Substitutions in an antibody Fv modelled against the sulfur carrier protein ThiS

The surface covered by the binder ran from a pair of strands bearing exposed phenylalanines, across a helix with hydrophobic and acidic side chains, to the loop beyond it. It belonged to ThiS, a sulfur carrier protein from Sphingobacteriaceae. All structures and binding outcomes described here were computed, and none was measured.

Target sequence: MEVNINHQTFFVNGQHLIAALESYGLTQTKGVAIAVNEHVVPKSSWESFQIHPGDHITIITAAQGG

Starting Fv: VH: QVQLVQSGAEVKKPGASVKVSCKASGYTFTTSFVNWVRQAPGQGLEWMGWINTYSGVTNYAQKVQGRVTMTADTSTSTAYMDLRSLRSDDTAVYYCARSEYDSPLWAMDVWGQGTTVTVSS VL: DIVMTQTPLSLSVTPGQPASISCKSSQSLLDLRGKHRLYWYLQKPGQPPQLLIYKVSNRFSGVPDRFSGSGSGTDFTLKISRVEAEDVGIYYCMQGVQTPLTFGQGTKVEIK

Predicted structure:
């Protein structure tokens, strides 16, 4: 499916948020906050949170950039 | 069969640029990362960065940040690595390597044959 | 950056005998799914690297069962139960848990 991550389109091979984070290339969680369609998703829910085509995912990394 | 084929050897002078191509076949190009890994003569492996071939989003190793550009052309299933301001210590074999989004996640499971880049004054 | 340290850097083995290579990471290799992202590659003479083991202990397709990986925490091991002539080359461990992706220094395995 296609989703938006930080205003860029990604292909995700899976149905849960964690698969989108893996397609983005996110490896570490320290200082990371994630929202889907303006709703914050806590780290404990990343593996179970279901995503749908066209979802808007925002990844915020403190003090890292890029 | 899954294959990555790289462009041929290059000889450059310090200060020049090099662009290495990596043409993919036998798999869906746009569902993967392409990594670039280099190996100086007699030395180990050094990861330079990767590109998500669907989004075009890149991640570069800090050592080459500012001198490297990685791109992907989905119409030709070809990834490129452009390294600028070459120095003698950039002399290496440059490999492209595929990583899929799922299992074996981020493992470099298919490698190109390598491209020798020699930088000499 | 995560530093990957291999020991030994060189290993000379009698054919048919076991070999063992250690890889230590400077920090945790746990990923988002709670799995260790530790990989092993073999670079045979004159060839690009090839994947042997992914996520500590999973043999890649076509890799003989004489190769096995293990480890916990920051300490990981590749074992070859009976070394064959085709196993000659340089073995690298790699972490895939954070960028930059980093390799160990390599372990050269040769037959004596």
């Amino acid at each position: 499916m296609e989703v938006n991550i930080n205003h860029q389109t990604f292909f995700v091979n899976g149905q849960h948020l964690i698969a989108a984070l893996e397609s983005y290339g996110l490896t570490q969680t320290k200082g990371v906050a994630i929202a889907v369609n303006e709703h914050v998703v806590p780290k404990s829910s990343w593996e179970s949170f279901q995503i749908h085509p066209g979802d808007h995912i925002t990844i915020i990394t403190a003090a890292q950039g890029g | 069969q899954v294959q990555l084929v790289q462009s041929g050897a290059e000889v450059k002078k310090p200060g020049a640029s090099v662009k290495v191509s990596c043409k993919a076949s036998g798999y869906t190009f746009t569902t993967s990362f392409v990594n670039w890994v280099r190996q100086a003569p007699g030395q180990g492996l050094e990861w330079m960065g990767w590109i998500n071939t669907y989004s075009g989003v890149t991640n570069y190793a800090q050592k080459v940040q500012g001198r490297v550009t990685m791109t992907a052309d989905t119409s030709t299933s070809t990834a490129y690595m452009d390294l600028r301001s070459l120095r003698s210590d950039d002399t290496a074999v440059y490999y492209c390597a595929r990583s899929e989004y799922d299992s074996p996640l981020w493992a470099m499971d298919v490698w190109g044959q390598g491209t020798t880049v020699t930088v000499s004054s | 950056d995560i530093v990957m340290t291999q020991t030994p850097l060189s290993l000379s083995v009698t054919p048919g005998q076991p070999a063992s290579i250690s890889c230590k990471s400077s920090q945790s290799l746990l990923d988002l799914r709670g799995k260790h992202r530790l990989y092993w590659y073999l670079q045979k003479p004159g060839q690009p690297p090839q994947l042997l083991i992914y996520k500590v202990s999973n043999r890649f397709s076509g890799v003989p069962d004489r190769f096995s990986g293990s480890g916990s925490g920051t300490d990981f091991t590749l074992k070859i139960s009976r070394v064959e002539a085709e196993d000659v080359g340089i073995y690298y461990c790699m972490q895939g848990v954070q960028t930059p992706l980093t390799f160990g220094q390599g372990t050269k395995v040769e037959i004596k």

Binder residues are marked VH or VL, and residues without a chain label are the target's. Numbering is sequential along each chain and follows no antibody scheme.

In the starting model, CDR-H2 lay against the strands, while VH F33 and VH W50 covered the end of the helix near G25. CDR-H3 reached from F11 and N13 to T27, and CDR-L1 met I18, E22 and E47. A script chose the substitutions, and each candidate was built on and compared with the baseline, meaning the best design up to that point.

1. Should the binder carry Y to L at VH position 54 and S to M at VH position 55, its affinity was predicted to fall sharply. In the baseline, VH Y54 hydrogen-bonded to E2 and lay against E2, T9, F10 and F11, with VH S55 beside it on F10. The candidate could not be placed reliably on the target. Leucine lacks both the ring and the hydroxyl of tyrosine, and methionine may have crowded F10, so either could have contributed. The starting design remained the baseline.

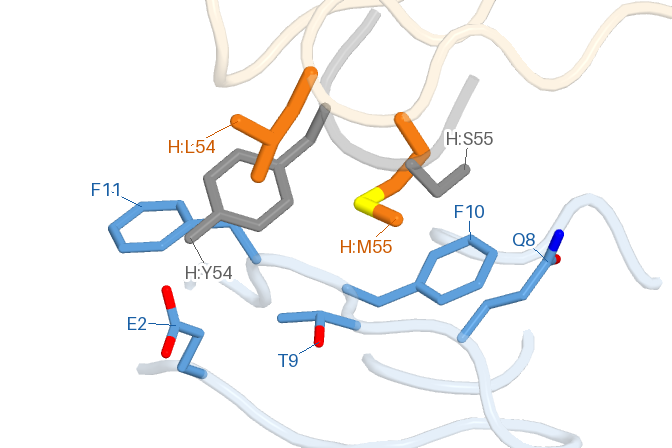
Y to L at VH position 54 and S to M at VH position 55, with old side chains gray, new ones orange, and target E2, Q8, T9, F10 and F11 blue. Here and below, any dashes link polar atoms that lie close in one sampled model; only those that persist from model to model count as bonds in the text.

2. The computed annotation for V to K at VH position 57 with D to S at VH position 102 was that of a probably better binder. VH V57 had rested on Q8 and F10, whereas the longer lysine lay along F10 and Y24. VH S102 only grazed N13, giving up the hydrogen bond made by aspartate. Both substitutions made the binder more positive, which plausibly suited a surface carrying several glutamates, although their effects were not separated. Both were carried forward in the new baseline.

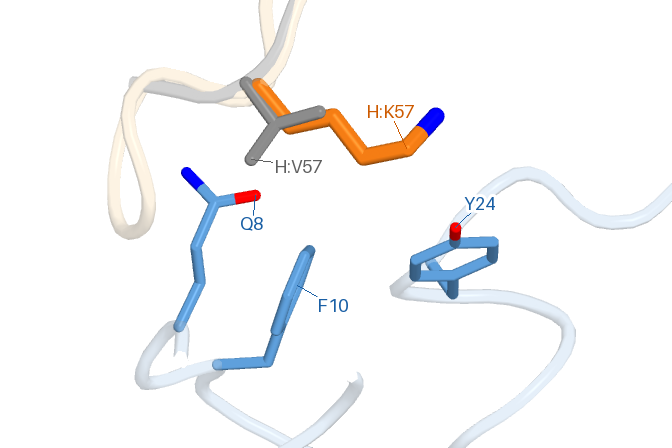
V to K at VH position 57, beside target Q8, F10 and Y24.

3. It seemed from the prediction that T to I at VH position 30 with Y to F at VH position 101 left affinity lower. VH position 30 made only glancing contact with F11 as either residue. VH Y101 had sat against F11 and S23, but the phenylalanine merely brushed them. This looser fit may explain the decline, though it could not be assigned to the missing hydroxyl alone. The baseline was unchanged.

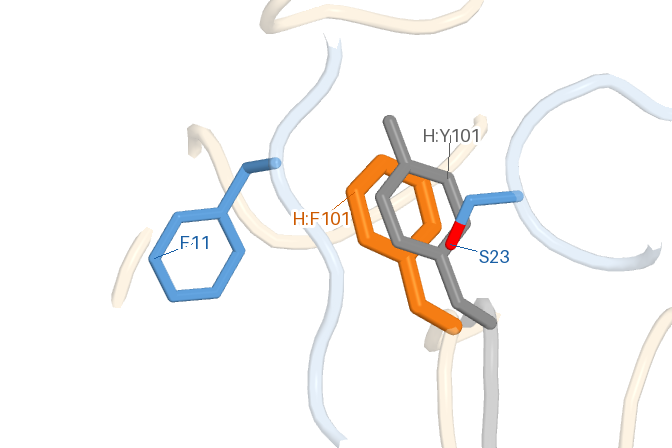
Y to F at VH position 101, with target F11 and S23.

4. Were the binder to carry Y to V at VH position 54 and K to S at VH position 57, its affinity was expected to drop steeply. No dependable binding arrangement emerged. Valine was presumably too small to span the strand from T9 to F11 and had no side-chain donor for E2, while serine lacked the charge of lysine and its reach toward Y24. Neither substitution was kept.

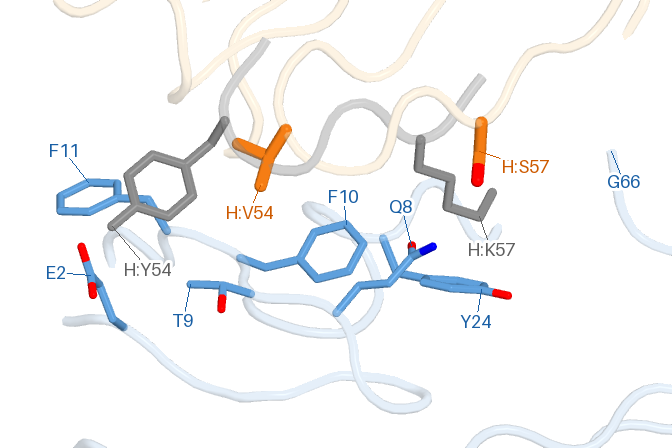
Y to V at VH position 54 and K to S at VH position 57, with target residues including E2, F10, F11 and Y24.

5. The candidate with F to K at VH position 33 and S to L at VH position 102 was annotated, by prediction, as probably a much worse binder. VH F33 had lightly touched the stretch from E22 to G25, and VH S102 had skimmed N13. The candidate gave no trustworthy complex, and these faint contacts did not explain so large a loss. One possibility was that the phenylalanine supported neighbouring binder loops in a space unsuited to a charge. The pair was discarded.

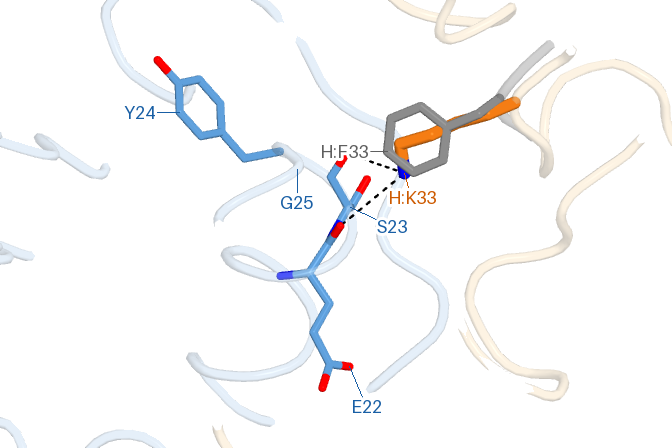
F to K at VH position 33, beside target E22, S23, Y24 and G25.

6. It appeared that Y to H at VH position 54 with S to G at VH position 102 left modelled affinity far lower. Histidine kept the hydrogen bond to E2 and the contacts with T9, F10 and F11, but no longer packed against E2. VH G102 had no stable contact with the target, and VL R33 lost its salt bridge to E47. A smaller ring and a more flexible CDR-H3 might both have mattered, but the contacts only partly accounted for the size of the decline. The baseline stood.

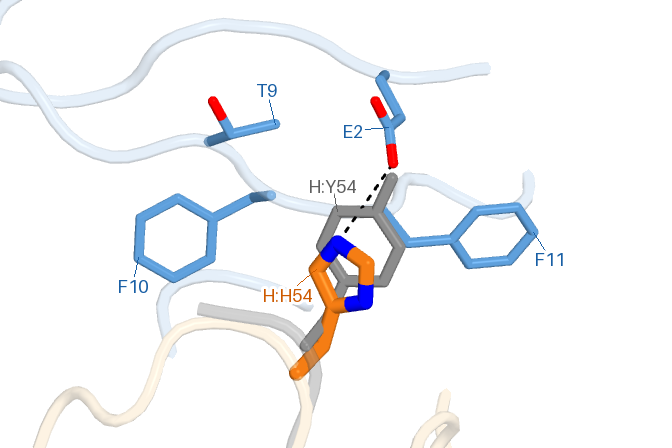
Y to H at VH position 54, with target E2, T9, F10 and F11.

7. Should the binder carry K to Y at VH position 57 and S to E at VH position 102, its affinity was predicted to fall greatly. VH Y57 still covered F10 and Y24 and added a hydrogen bond to Y24. VH E102 settled against N13 and hydrogen-bonded to its backbone. These gains did not explain the outcome. Removing a positive charge and adding a negative one near an acidic surface may have outweighed them. Neither substitution was retained.

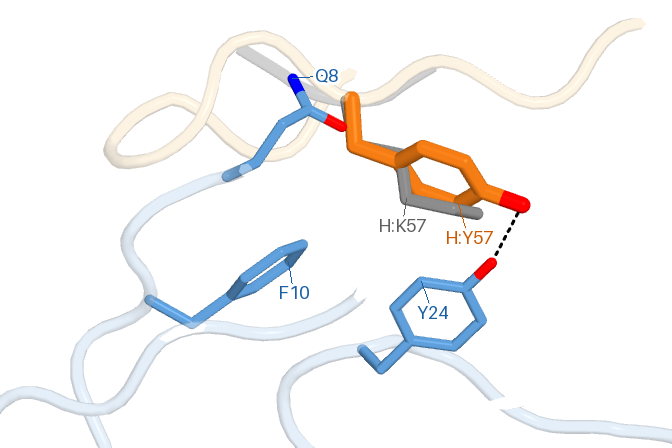
K to Y at VH position 57, beside target Q8, F10 and Y24.

8. For N to Y at VH position 52 with V to N at VL position 97, the computed annotation was that of a probably far weaker binder. VH N52 had rested on F10 while hydrogen-bonding to the S23 backbone, thereby bridging strand and helix. VL V97 had only a marginal contact with T27. The candidate's placement was uncertain, but a bulky tyrosine plausibly could not fit the site or reproduce that bond. The baseline was kept.

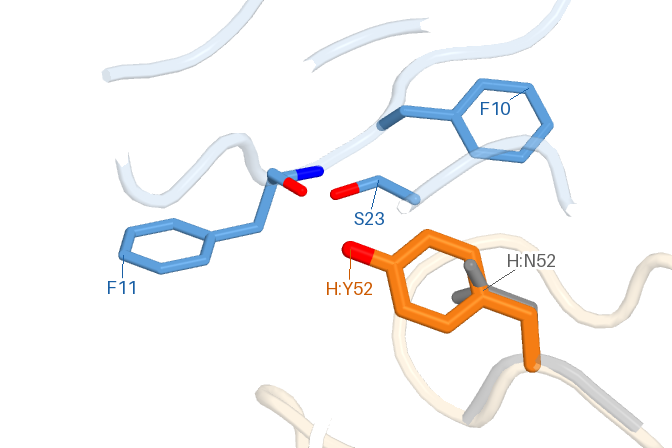
N to Y at VH position 52, superimposed on the baseline pose, with target F10, F11 and S23.

9. It seemed that Y to F at VH position 101 with W to D at VH position 106 left predicted affinity much higher. VH F101 stayed against F11 and S23, and its backbone gained a hydrogen bond to N13. VH W106 had covered E22, G25 and T27 and bonded to the E22 backbone, whereas aspartate gave up these contacts and put a like charge near E22. Elsewhere, VH K57 gained a hydrogen bond to the Y24 backbone, VH S102 gained one to E22, and VL Q98 came to rest on T27, although VL R33 ceased to pack against E22. Removing the large indole may have let the surrounding loops settle, which would fit the different behaviour of VH F101 in candidate 3. Neither substitution was tested alone, and both entered the new baseline.

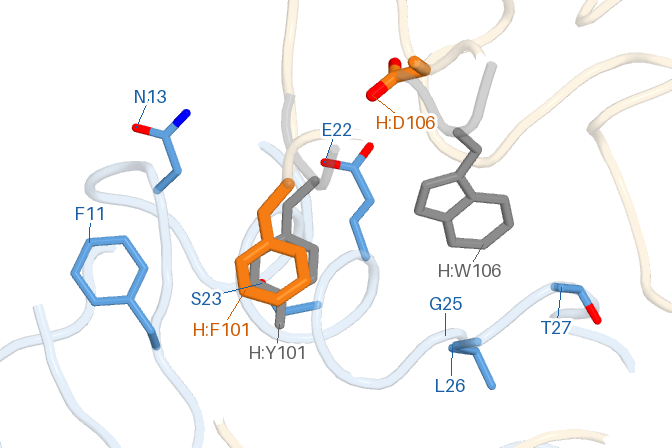
Y to F at VH position 101 and W to D at VH position 106, with target residues including F11, N13, E22, S23 and T27.

10. Were the binder to carry Y to F at VH position 54 and S to N at VH position 102, its affinity was expected to fall. VH F54 preserved the ring contacts but lost the hydrogen bond to E2. VH N102 lay against N13 and A19, bonding to their backbones as well as to E22 and S23. VL R33 regained its packing against E22, while the VH F101 backbone lost its bond to N13. The new polar contacts perhaps failed to repay the lost bonds and the cost of displacing water. The pair was not adopted.

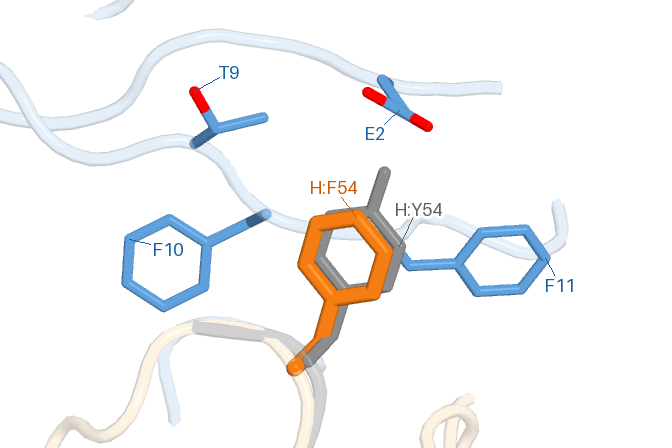
Y to F at VH position 54, beside target E2, T9, F10 and F11.

11. The prediction annotated R to H at VL position 33 with R to G at VL position 37 as probably giving a much worse binder. Both arginines had formed salt bridges with E22, and VL R33 had also leaned on I18. No reliable complex was obtained. A mostly neutral histidine and a glycine probably left E22 without its countercharges, with VH D106 still close by. Both arginines stayed in the baseline.

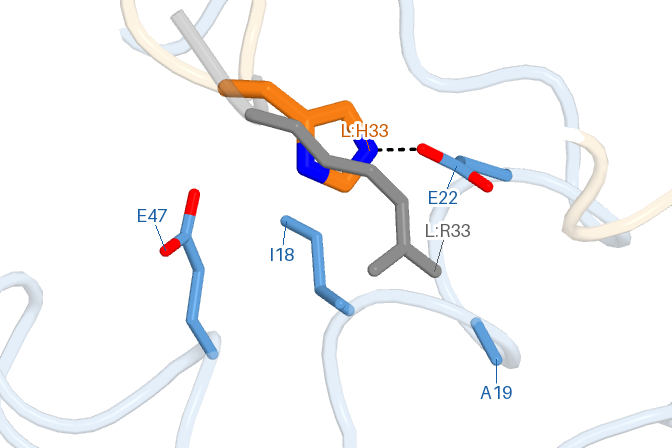
R to H at VL position 33, with target I18, A19, E22 and E47.

12. It appeared that S to H at VH position 55 with F to L at VH position 101 left computed affinity far lower. VH S55 had fitted against F10, and VH F101 against F11 and S23. The candidate had no well-defined position on the target. Histidine may have been too large for the serine's site, like methionine in candidate 1, and leucine offered no flat aromatic face to F11. Neither was carried forward.

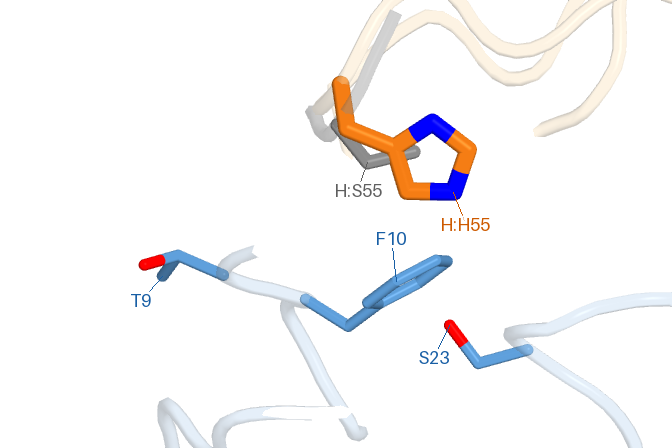
S to H at VH position 55, beside target T9, F10 and S23.

13. Should the binder carry K to V at VH position 57 and S to D at VH position 102, restoring the starting residues, its affinity was predicted to fall sharply. VH V57 kept F10 but lost Y24, and VH D102 replaced a hydrogen bond to E22 with a nearby like charge. VH F101 also lost its hold on F11 and N13, and VL Q98 left T27, while VL R33 packed against E22 again. The result agreed with candidate 2 and suggested that E22 poorly tolerated aspartates at both VH positions 102 and 106. The reversal was discarded.

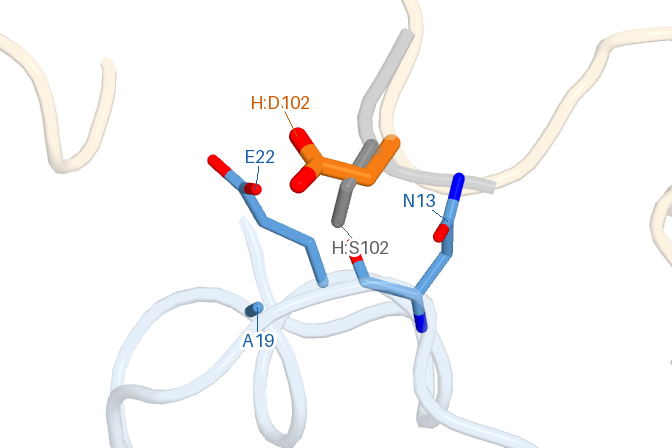
S to D at VH position 102, with target N13, A19 and E22.

14. The computed annotation for F to V at VH position 101 with R to M at VL position 37 was that of a probably far worse binder. VH V101 retained only the contact with S23, losing F11 and the backbone bond to N13. VL M37 made no lasting contact in place of the E22 salt bridge, and VL Q98 lost T27. The loss of aromatic packing, of charge pairing or of both could have been responsible. The baseline did not change.

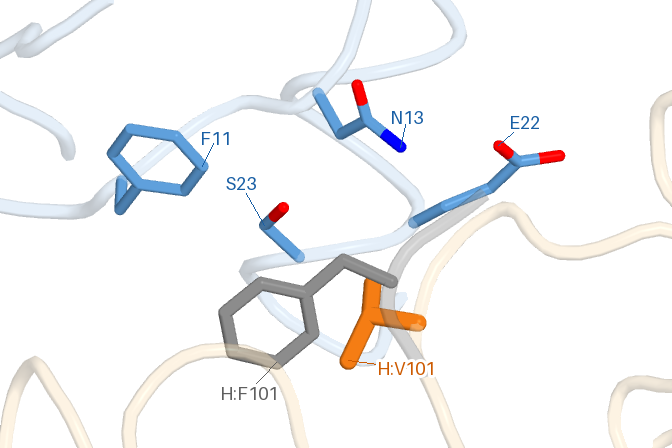
F to V at VH position 101, beside target F11, N13, E22 and S23.

15. It seemed that Y to H at VH position 54 with R to Y at VL position 33 left predicted affinity much lower. VH Y54 had anchored the binder on the strands, and VL R33 had held I18 and E22 on the helix. The candidate could not be positioned with confidence, possibly because a smaller ring and a lost salt bridge weakened both regions at once. Neither substitution was kept.

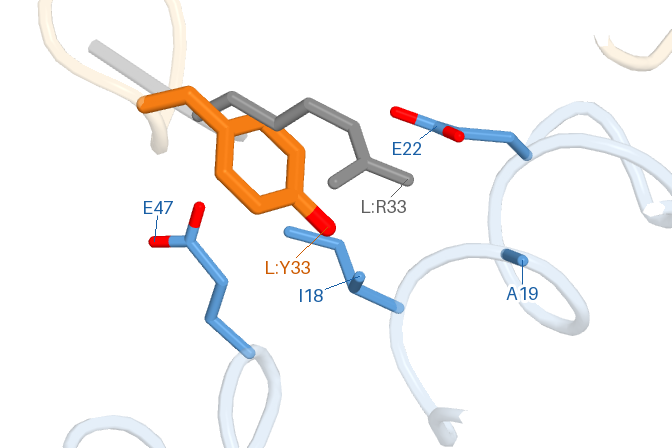
R to Y at VL position 33, superimposed on the baseline pose, with target I18, A19, E22 and E47.

The best design overall was candidate 9, which had a confidently modelled interface and was predicted to bind far better than the starting Fv. Its substitutions all lay in VH: V to K at position 57, Y to F at position 101, D to S at position 102 and W to D at position 106.

Final Fv: VH: QVQLVQSGAEVKKPGASVKVSCKASGYTFTTSFVNWVRQAPGQGLEWMGWINTYSGKTNYAQKVQGRVTMTADTSTSTAYMDLRSLRSDDTAVYYCARSEFSSPLDAMDVWGQGTTVTVSS VL: DIVMTQTPLSLSVTPGQPASISCKSSQSLLDLRGKHRLYWYLQKPGQPPQLLIYKVSNRFSGVPDRFSGSGSGTDFTLKISRVEAEDVGIYYCMQGVQTPLTFGQGTKVEIK

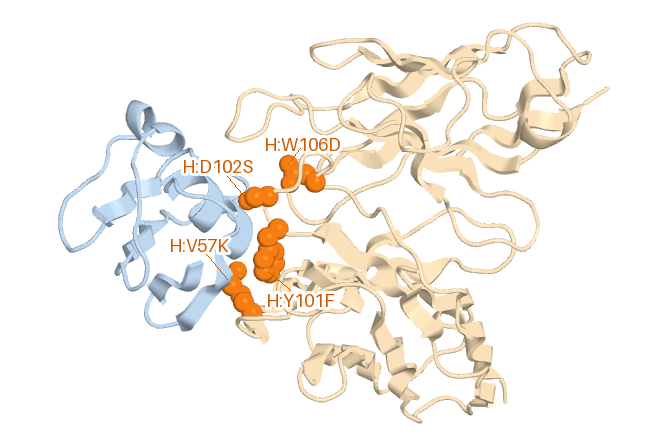
The whole final complex, with the target pale blue, the binder pale orange and the side chains that differ from the start shown as orange spheres.

Because substitutions came in pairs, the preferences of individual positions remained inferences. On the strands, the predictions favored tyrosine at VH position 54, with its ring across T9 to F11 and its hydroxyl bonded to E2, flanked by the compact VH N52 and VH S55. They favored a long, positive side chain at VH position 57 to reach F10 and Y24, and an aromatic one at VH position 101 against F11 and S23. On the helix, they favored arginines at VL positions 33 and 37 to pair with E22, and a small, neutral hydrogen-bonding residue at VH position 102. VH T31, VH F33, VH W50 and VL L32 supplied further packing, and VL Q98 and VL T99 covered T27 in the absence of the large VH W106.

The predictions disfavored candidates that added bulk at VH positions 52 or 55, removed the rings at VH positions 33, 54 or 101, or took away the positive charges. An acidic residue was also disfavored at VH position 102, although one was accommodated at VH position 106 alongside VH F101. Extra hydrogen bonds did not improve predicted binding when they came at the expense of charge complementarity or established contacts.